# Reshaping a minibinder against PqqC

A leucine on a surface helix marked the site on PqqC, the pyrroloquinoline-quinone synthase of Streptomyces, where a 66-residue, three-helix minibinder was modelled. Every structure and outcome below was a computational prediction, with no experiment behind it.

Target sequence: MTTTTAPETALPPLAGGLADAPGPCGEEELETRLRELAAARYHDRHPFNQRMHRGELSPGELRTWVANRFYYQCNIPVKDALVLAKLPLPAQRRSWVRRIQDHDGVDGQEGGIERWLRLGEAVGLDRQDLLAHRHLLPGVRLAVDGYVNFCRNGNALEAVASSLTELCAPSIMLTRLETFPVHYPWIDTAGLSYFRNRVPQGRRDGSEALSWVKQWAVSSEQQRRALAALSFKCDVLWALLDSVQGAASRQGAP

Starting binder: MSLREALRERAEEILDGMREAINYEPYTEEEREEQRRRFERHKRIAEAYFDFLDNADESELEYFER

The predicted pose of the binder on its target:
């Protein structure tokens, strides 16, 4: 049976948790369970993100987050290459490779990694410090390396299901596009291009992954593993923010 | 250094990540409970990492280290 954890907020435990899930369900019910899991555990609920969206972060806290999130951004193409190698069909691989191109760039077009570096500069970080990961927190390294390892070790279903946090990405990016100019007007809006580009990319990525997971996860065990994979990815994203917020609590941000 | 010894050094890095996540002083019961949840979250991630290392064969471990 899957391992299940209590919600990261003080919410009551979900009845029937992941470990208590009944036998296999149909595609519609599986989609509902996946969406409910993500809604309950996605990091938009993390206090650090909530403060960010309400304008309550200092410039130092923003810099700490941007510098540490950059490590995650650099590893997106790495974990996507690991997932790509698991996909058996050429059409699936053709579709998935777009994720790598979106972040690394393609045909002379900049990708999301470069756009994140521009956000880093817009919040006052040095580009070379970002590239050297000079501000990387050990807890962020653990979370990100743990996710890359998860995608390396798991099967195609688990690796793809873990990416279903992309179902939530368009919403959080839209929130940032609305709130950053209002609350952090000192950040040049040219530096927000990552958020703009991820809205349509996240919609595409989430829809594709969800379609495949519903098609692949037909047995009780497959469905359990898909839900556990999504839960693990939610832990990774929360753990990243736990470390960033913990650093802010010890002393002011850089 | 053997492969096993290299993996031990990596374990120390993992422990550093777990310690860093909770390296602050909580002042309220709510903050102490939050600190416990952060530790448990990082621990779940670390346990998945160690489980991989304990069960992977030599070729998987060599690939992972690259």
């Amino acid at each position: 049976m899957t391992t299940t954890t209590a919600p990261e907020t003080a919410l009551p435990p979900l009845a029937g948790g992941l470990a208590d899930a009944p036998g296999p369900c149909g595609e519609e019910e599986l989609e509902t369970r996946l969406r409910e899991l993500a809604a309950a555990r996605y990091h938009d609920r993390h206090p650090f993100n909530q403060r960010m969206h309400r304008g309550e972060l200092s410039p130092g806290e923003l810099r700490t987050w941007v510098a540490n999130r950059f490590y995650y951004q650099c590893n997106i193409p790495v974990k996507d290459a690991l997932v790509l190698a698991k996909l058996p069909l050429p059409a699936q691989r053709r579709s998935w490779v777009r994720r790598i191109q979106d972040h690394d760039g393609v045909d002379g077009q900049e990708g999301g990694i470069e756009r994140w570096l521009r956000l880093g500069e817009a919040v006052g970080l040095d580009r070379q410090d970002l590239l050297a990961h000079r501000h990387l927190l050990p807890g962020v390294r653990l979370a990100v390396d743990g996710y890359v390892n998860f995608c390396r070790n798991g099967n195609a279903l688990e690796a793809v299901a873990s990416s279903l946090t992309e179902l939530c990405a368009p919403s959080i990016m839209l929130t940032r596009l609305e709130t950053f100019p209002v609350h952090y007007p000192w950040i040049d809006t040219a530096g927000l291009s990552y958020f703009r580009n991820r809205v349509p990319q996240g919609r595409r990525d989430g829809s594709e992954a969800l379609s495949w997971v519903k098609q692949w996860a037909v047995s009780s065990e497959q469905q359990r593993r898909a839900l556990a994979a999504l839960s693990f990815k939610c832990d990774v994203l929360w753990a990243l923010l736990d470390s960033v917020q913990g650093a802010a609590s010890r002393q002011g941000a850089p | 250094m053997s492969l096993r010894e290299a993996l031990r050094e990596r374990a120390e890095e993992i422990l550093d990540g777990m310690r860093e996540a909770i390296n602050y002083e909580p002042y309220t019961e709510e903050e102490r409970e939050e600190q416990r949840r952060r530790f448990e979250r990082h621990k779940r991630i670390a346990e998945a990492y160690f489980d991989f290392l304990d069960n992977a064969d030599e070729s998987e471990l060599e690939y992972f280290e690259r």

That leucine, target L142, met binder helices 1 and 2. All mutations were made in the binder, each time on the best version so far, called the working design.

## Design 1: H42Y and Y63V

Binder H42, on helix 2, lay against target G139, L142, A239 and D242 and hydrogen-bonded to S243. Y63, on helix 3, touched target L82 and R152. The double mutant was predicted to bind far more weakly and was dropped. No reliable complex emerged, but tyrosine may have been too bulky for position 42.

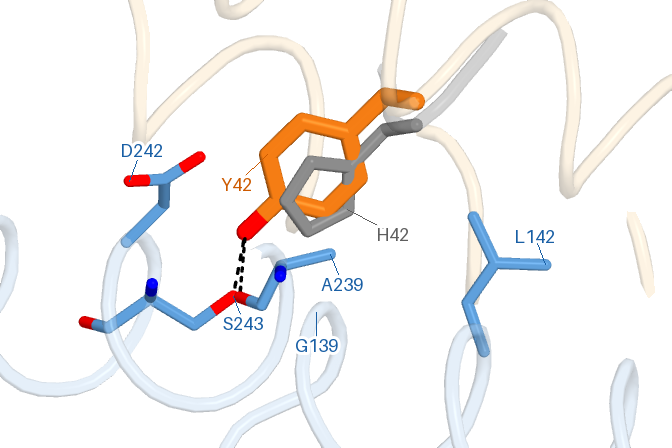
H42Y beside target L142, A239 and S243, with the old side chain gray, the new one orange and target residues blue. Each close-up shows one of several predicted models, with close polar atoms joined by dashes; the text follows the consensus of the predictions, so the two can differ.

## Design 2: N23D, R41N and R44P

On helix 1, N23 contacted target R250. On helix 2, R41 rested on target D235, W238 and A239 and formed a salt bridge with D242, while R44 paired with target D235. Predicted binding became much weaker, so the starting binder stayed. The pose was uncertain; likely costs included the lost charge pairs and a proline within a helix.

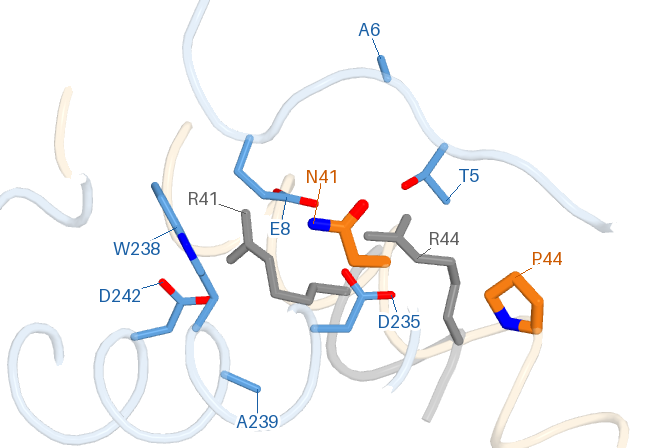
R41N and R44P, overlaid on the earlier pose, near target D235, W238 and D242.

## Design 3: I14V and Y49F

I14, on helix 1, touched target L142, and Y49, on helix 2, touched target N149. This variant was predicted to bind more tightly and became the working design.

V14 reached target P138 as well as L142, while F49 kept the contact with target N149. The whole binder shifted: its R10 met target R141, its Y63 hydrogen-bonded to target N75, and its E20 lost hydrogen bonds to target G139 and S243. Trimming the side chains may have allowed a better seating, though neither mutation was tried alone.

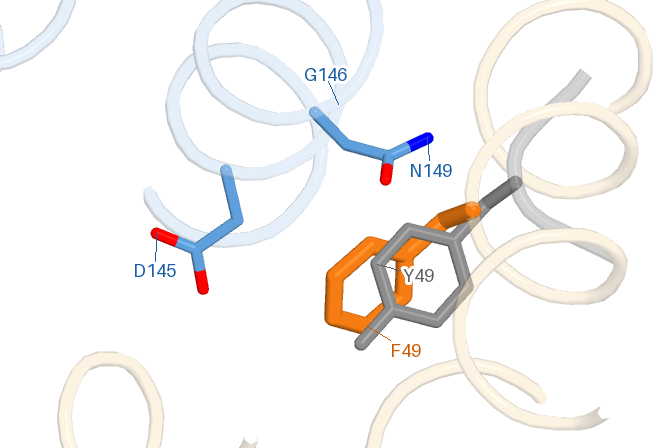
Y49F beside target D145, G146 and N149.

## Design 4: H42Y, F52D and F64R

In the shifted pose, H42 touched target L142 and A239, F52 on helix 2 met target N149 and R152, and F64 on helix 3 met target D145 and V148. The mutant was expected to bind far more weakly and was discarded. It could not be placed reliably. Exchanging two aromatic rings for charges probably sacrificed packing, and tyrosine at 42 was again suspect.

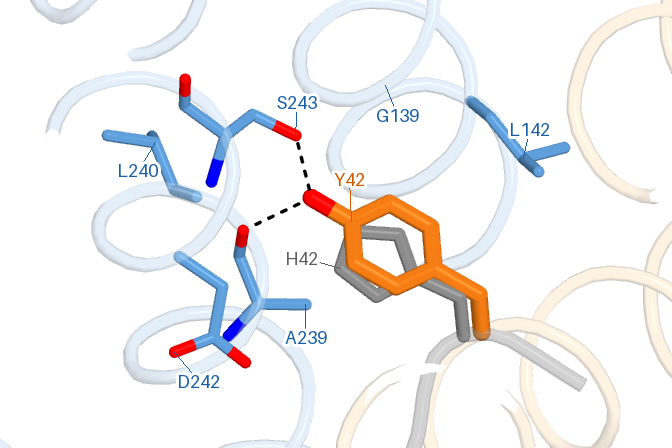
H42Y among target G139, L142, A239 and D242.

## Design 5: R38K and H42L

R38 lay against target D242, and H42, one turn along helix 2, against target L142 and A239. Much tighter binding was predicted, and both mutations were carried forward.

K38 stayed on target D242, while L42 settled against target L142 and A143. Binder A11 and L15 also gained contact with target L142, and binder I45 with target G146. Leucine plausibly suited this nonpolar patch better than polar histidine, although its contribution could not be separated from that of K38.

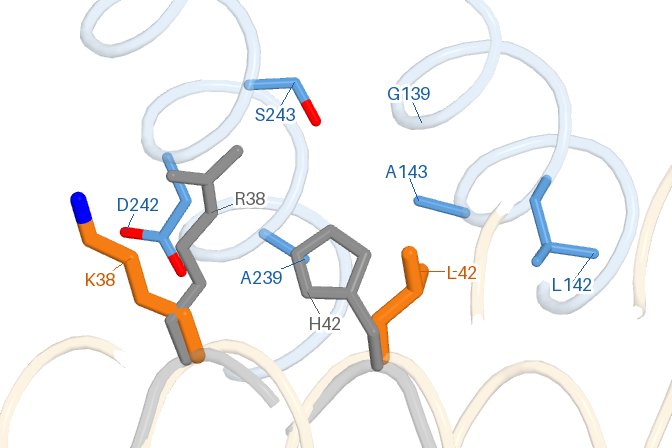
H42L and R38K near target L142, A143 and D242.

## Design 6: L42K, A48E and R66D

L42 sat on target L142 and A143. A48, also on helix 2, touched target G146 and F150, with a backbone hydrogen bond to N153. The terminal R66 grazed target H133 and R141. These mutations greatly weakened predicted binding and were not kept. No dependable pose resulted, perhaps because burying charges at 42 and 48 meant stripping them of water.

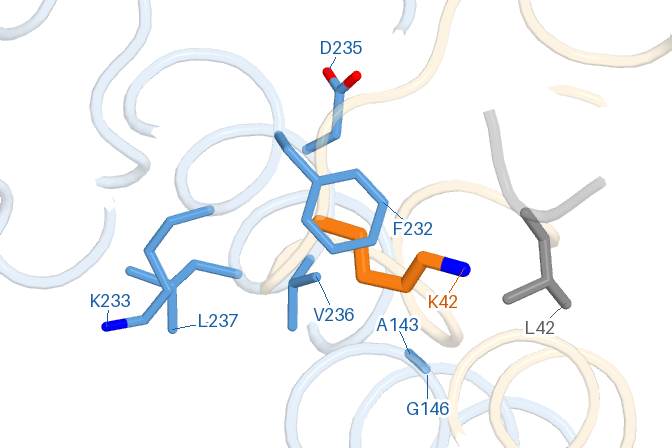
L42K, overlaid on the earlier pose, near target A143, F232 and V236.

## Design 7: R10W, L15N and R41Y

On helix 1, R10 lay against the like-charged target R141, and L15 touched target L142. R41 still paired with target D242. The variant was predicted to bind much more weakly and was set aside. Its placement was unresolved, but losing a salt bridge and a nonpolar contact may have outweighed any relief of repulsion.

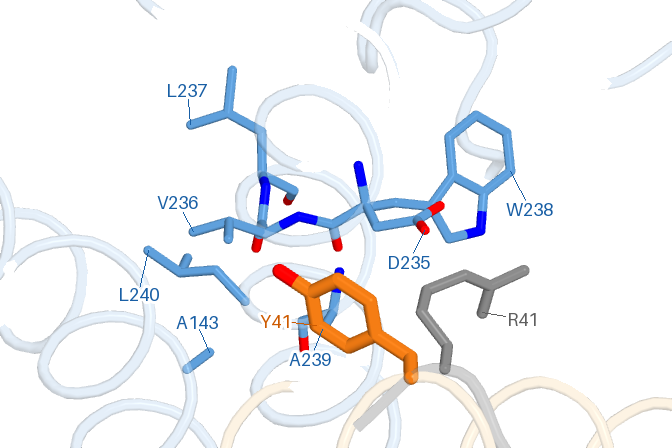
R41Y, overlaid on the earlier pose, near target D235, W238 and A239.

## Design 8: R41N, A46F and E47V

Along helix 2, R41 spanned target D235, W238, A239 and D242, A46 touched target L142, and E47 had no steady partner. Computed binding was far weaker, leaving the working design unchanged. No trustworthy complex was obtained. Every replacement of R41 had now fared badly, suggesting that its reach and charge mattered, though other mutations always accompanied it.

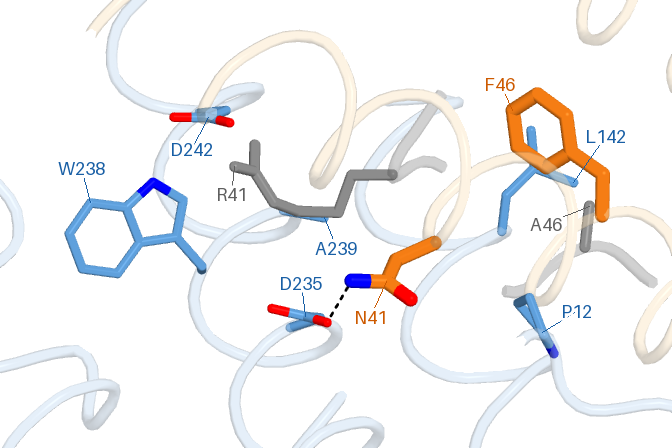
R41N and A46F near target L142, W238 and D242.

## Design 9: R44E and D51R

R44 touched target P12 and paired with target D235, while D51, farther along helix 2, only brushed target N153. With both charges reversed, the binder was predicted to bind far more weakly, and neither change was retained. The geometry was uncertain, but glutamate at 44 would probably have repelled target D235.

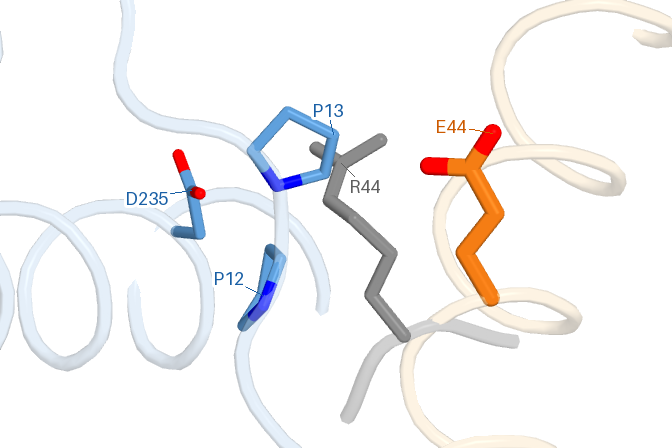
R44E beside target P12, P13 and D235.

## Design 10: K38I, I45F and A46G

K38 met target D242 and A46 met target L142. I45, in the middle of the interface, nestled among target A143, G146, F232, D235 and V236. Predicted binding weakened sharply, and the variant was abandoned. It had no well-defined pose. Phenylalanine may have overfilled the pocket, while glycine may have loosened helix 2.

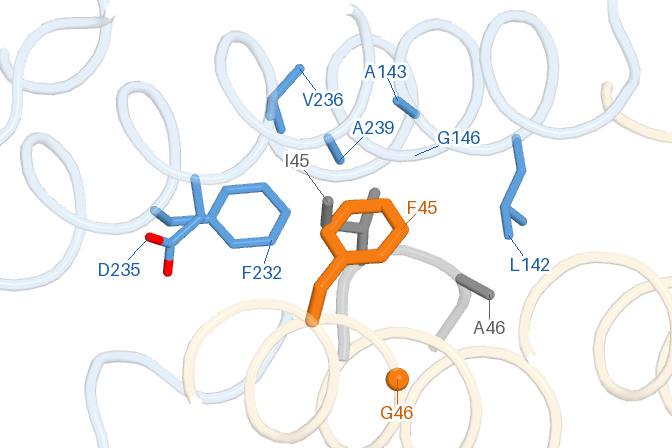
I45F and A46G near target L142, A143, F232 and V236.

## Design 11: P26G, F52M and A56G

The binder's loop residues P26 and A56 made no lasting target contact, whereas F52 lay on target N149 and R152. The mutant was predicted to bind more tightly and replaced the working design.

M52 touched target N149, and neither glycine engaged the target. Binder R66 gained a salt bridge with target D145, and the backbone of binder A48 a hydrogen bond to target N149, while some packing was lost elsewhere. Flexible methionine may have permitted these adjustments, but the contacts did not clearly explain the gain.

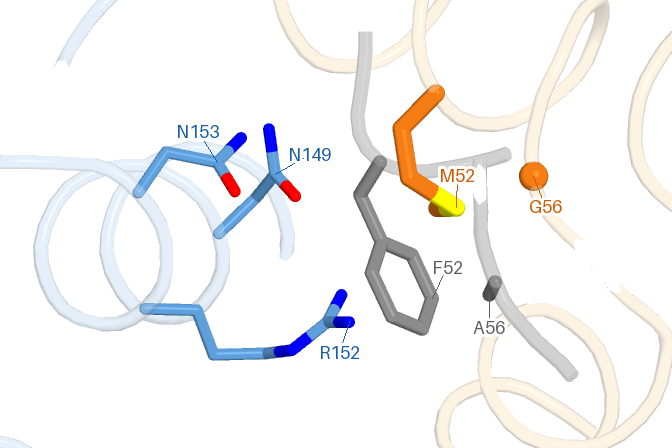
F52M and A56G, shown with target N149, R152 and N153.

## Design 12: L15V and M52R

L15 now only grazed target L142, and M52 rested on target N149. Far weaker binding was predicted, so both original residues stayed. No reliable arrangement was found. Like aspartate earlier, arginine put a charge at 52, hinting that this position preferred nonpolar side chains.

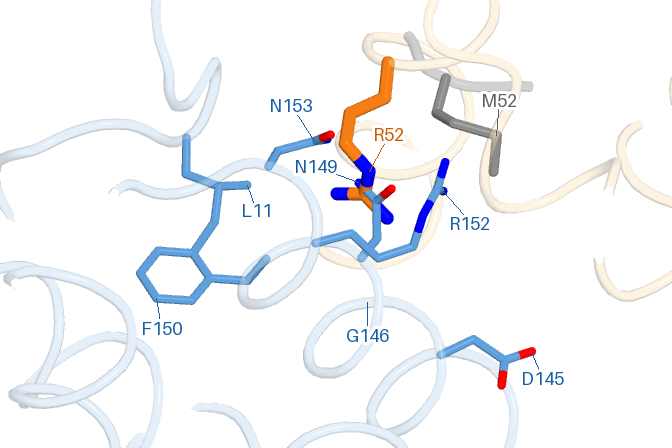
M52R, overlaid on the earlier pose, near target N149, R152 and N153.

## Design 13: L15S and A48K

L15 lightly touched target L142, and the backbone of A48 hydrogen-bonded to target N149. This variant was expected to bind much more weakly and was dropped. Its position remained doubtful. Lysine, like glutamate before it, may have been ill suited to the nonpolar surroundings of position 48, and serine may have weakened helix 1.

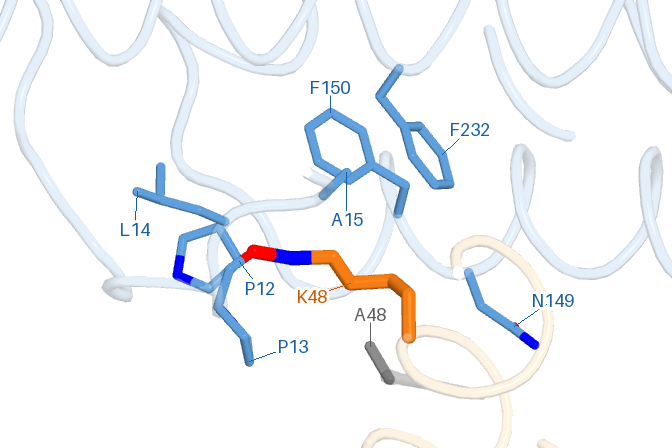
A48K near target N149, F150 and F232.

## Design 14: E13N, A48F and D51H

Neither E13, on helix 1, nor D51 had a steady target contact, and A48 offered its backbone hydrogen bond to target N149. The triple mutant was predicted to bind more tightly, and all three changes entered the working design.

F48 packed against target N149, F150 and F232, H51 reached target loop residues A6 and P7, and N13 remained unengaged. The new aromatic packing and loop contacts probably outweighed the losses, which included the salt bridge from binder R66 to target D145.

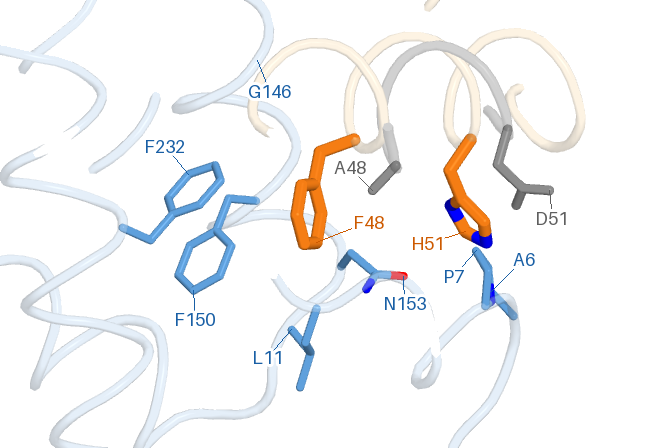
A48F and D51H near target A6, P7, F150 and F232.

## Design 15: R10K, I45L and F48I

R10 lay beside target R141, I45 filled the pocket around target A143 and V236, and F48 touched target N149, F150 and F232. Predicted binding was far weaker, and the working design stood. The mutant could not be positioned with confidence. Because charge and nonpolar character were preserved, side-chain shape was the likely issue, though the responsible position was unknown.

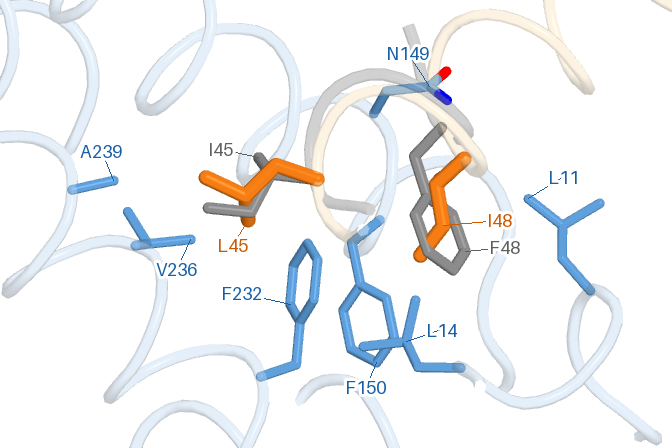
I45L and F48I near target F150, F232 and V236.

## What this site asked of a binder

Design 14 was the best overall and was predicted to bind far more tightly than the start. It carried E13N, I14V, P26G, R38K, H42L, A48F, Y49F, D51H, F52M and A56G.

Final binder: MSLREALRERAENVLDGMREAINYEGYTEEEREEQRRKFERLKRIAEFFFHMLDNGDESELEYFER

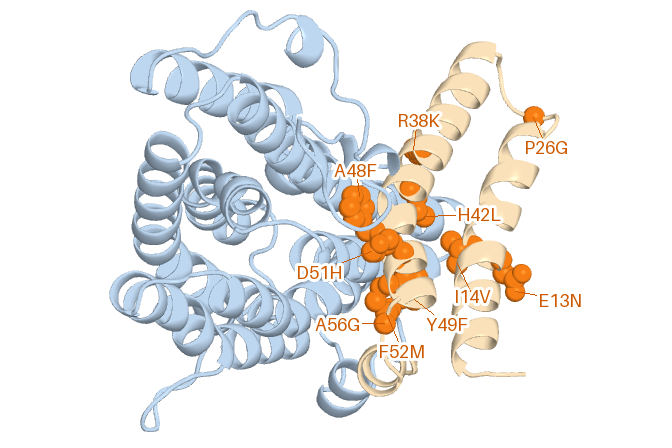
The final complex, with the target pale blue, the binder pale orange and side chains that differ from the start as orange spheres.

The predictions favored a nonpolar stripe along binder helix 2: leucine at 42 against target L142 and A143, isoleucine at 45 in the central pocket, phenylalanine at 48 against target F150 and F232, and an uncharged side chain such as methionine at 52. Alongside it, binder R41 and R44 supplied positive charges for target D242 and D235. Binder V14 and L15 helped cover target L142, while binder Y63 and F64 extended the interface onto helix 3.

The predictions disfavored designs with charges at 42, 48 or 52, large rings such as tyrosine at 42 or phenylalanine at 45 or 46, proline or glycine within helix 2, or replacements of L15, R41 or R44. Because mutations always came in groups, each of these preferences remained an inference.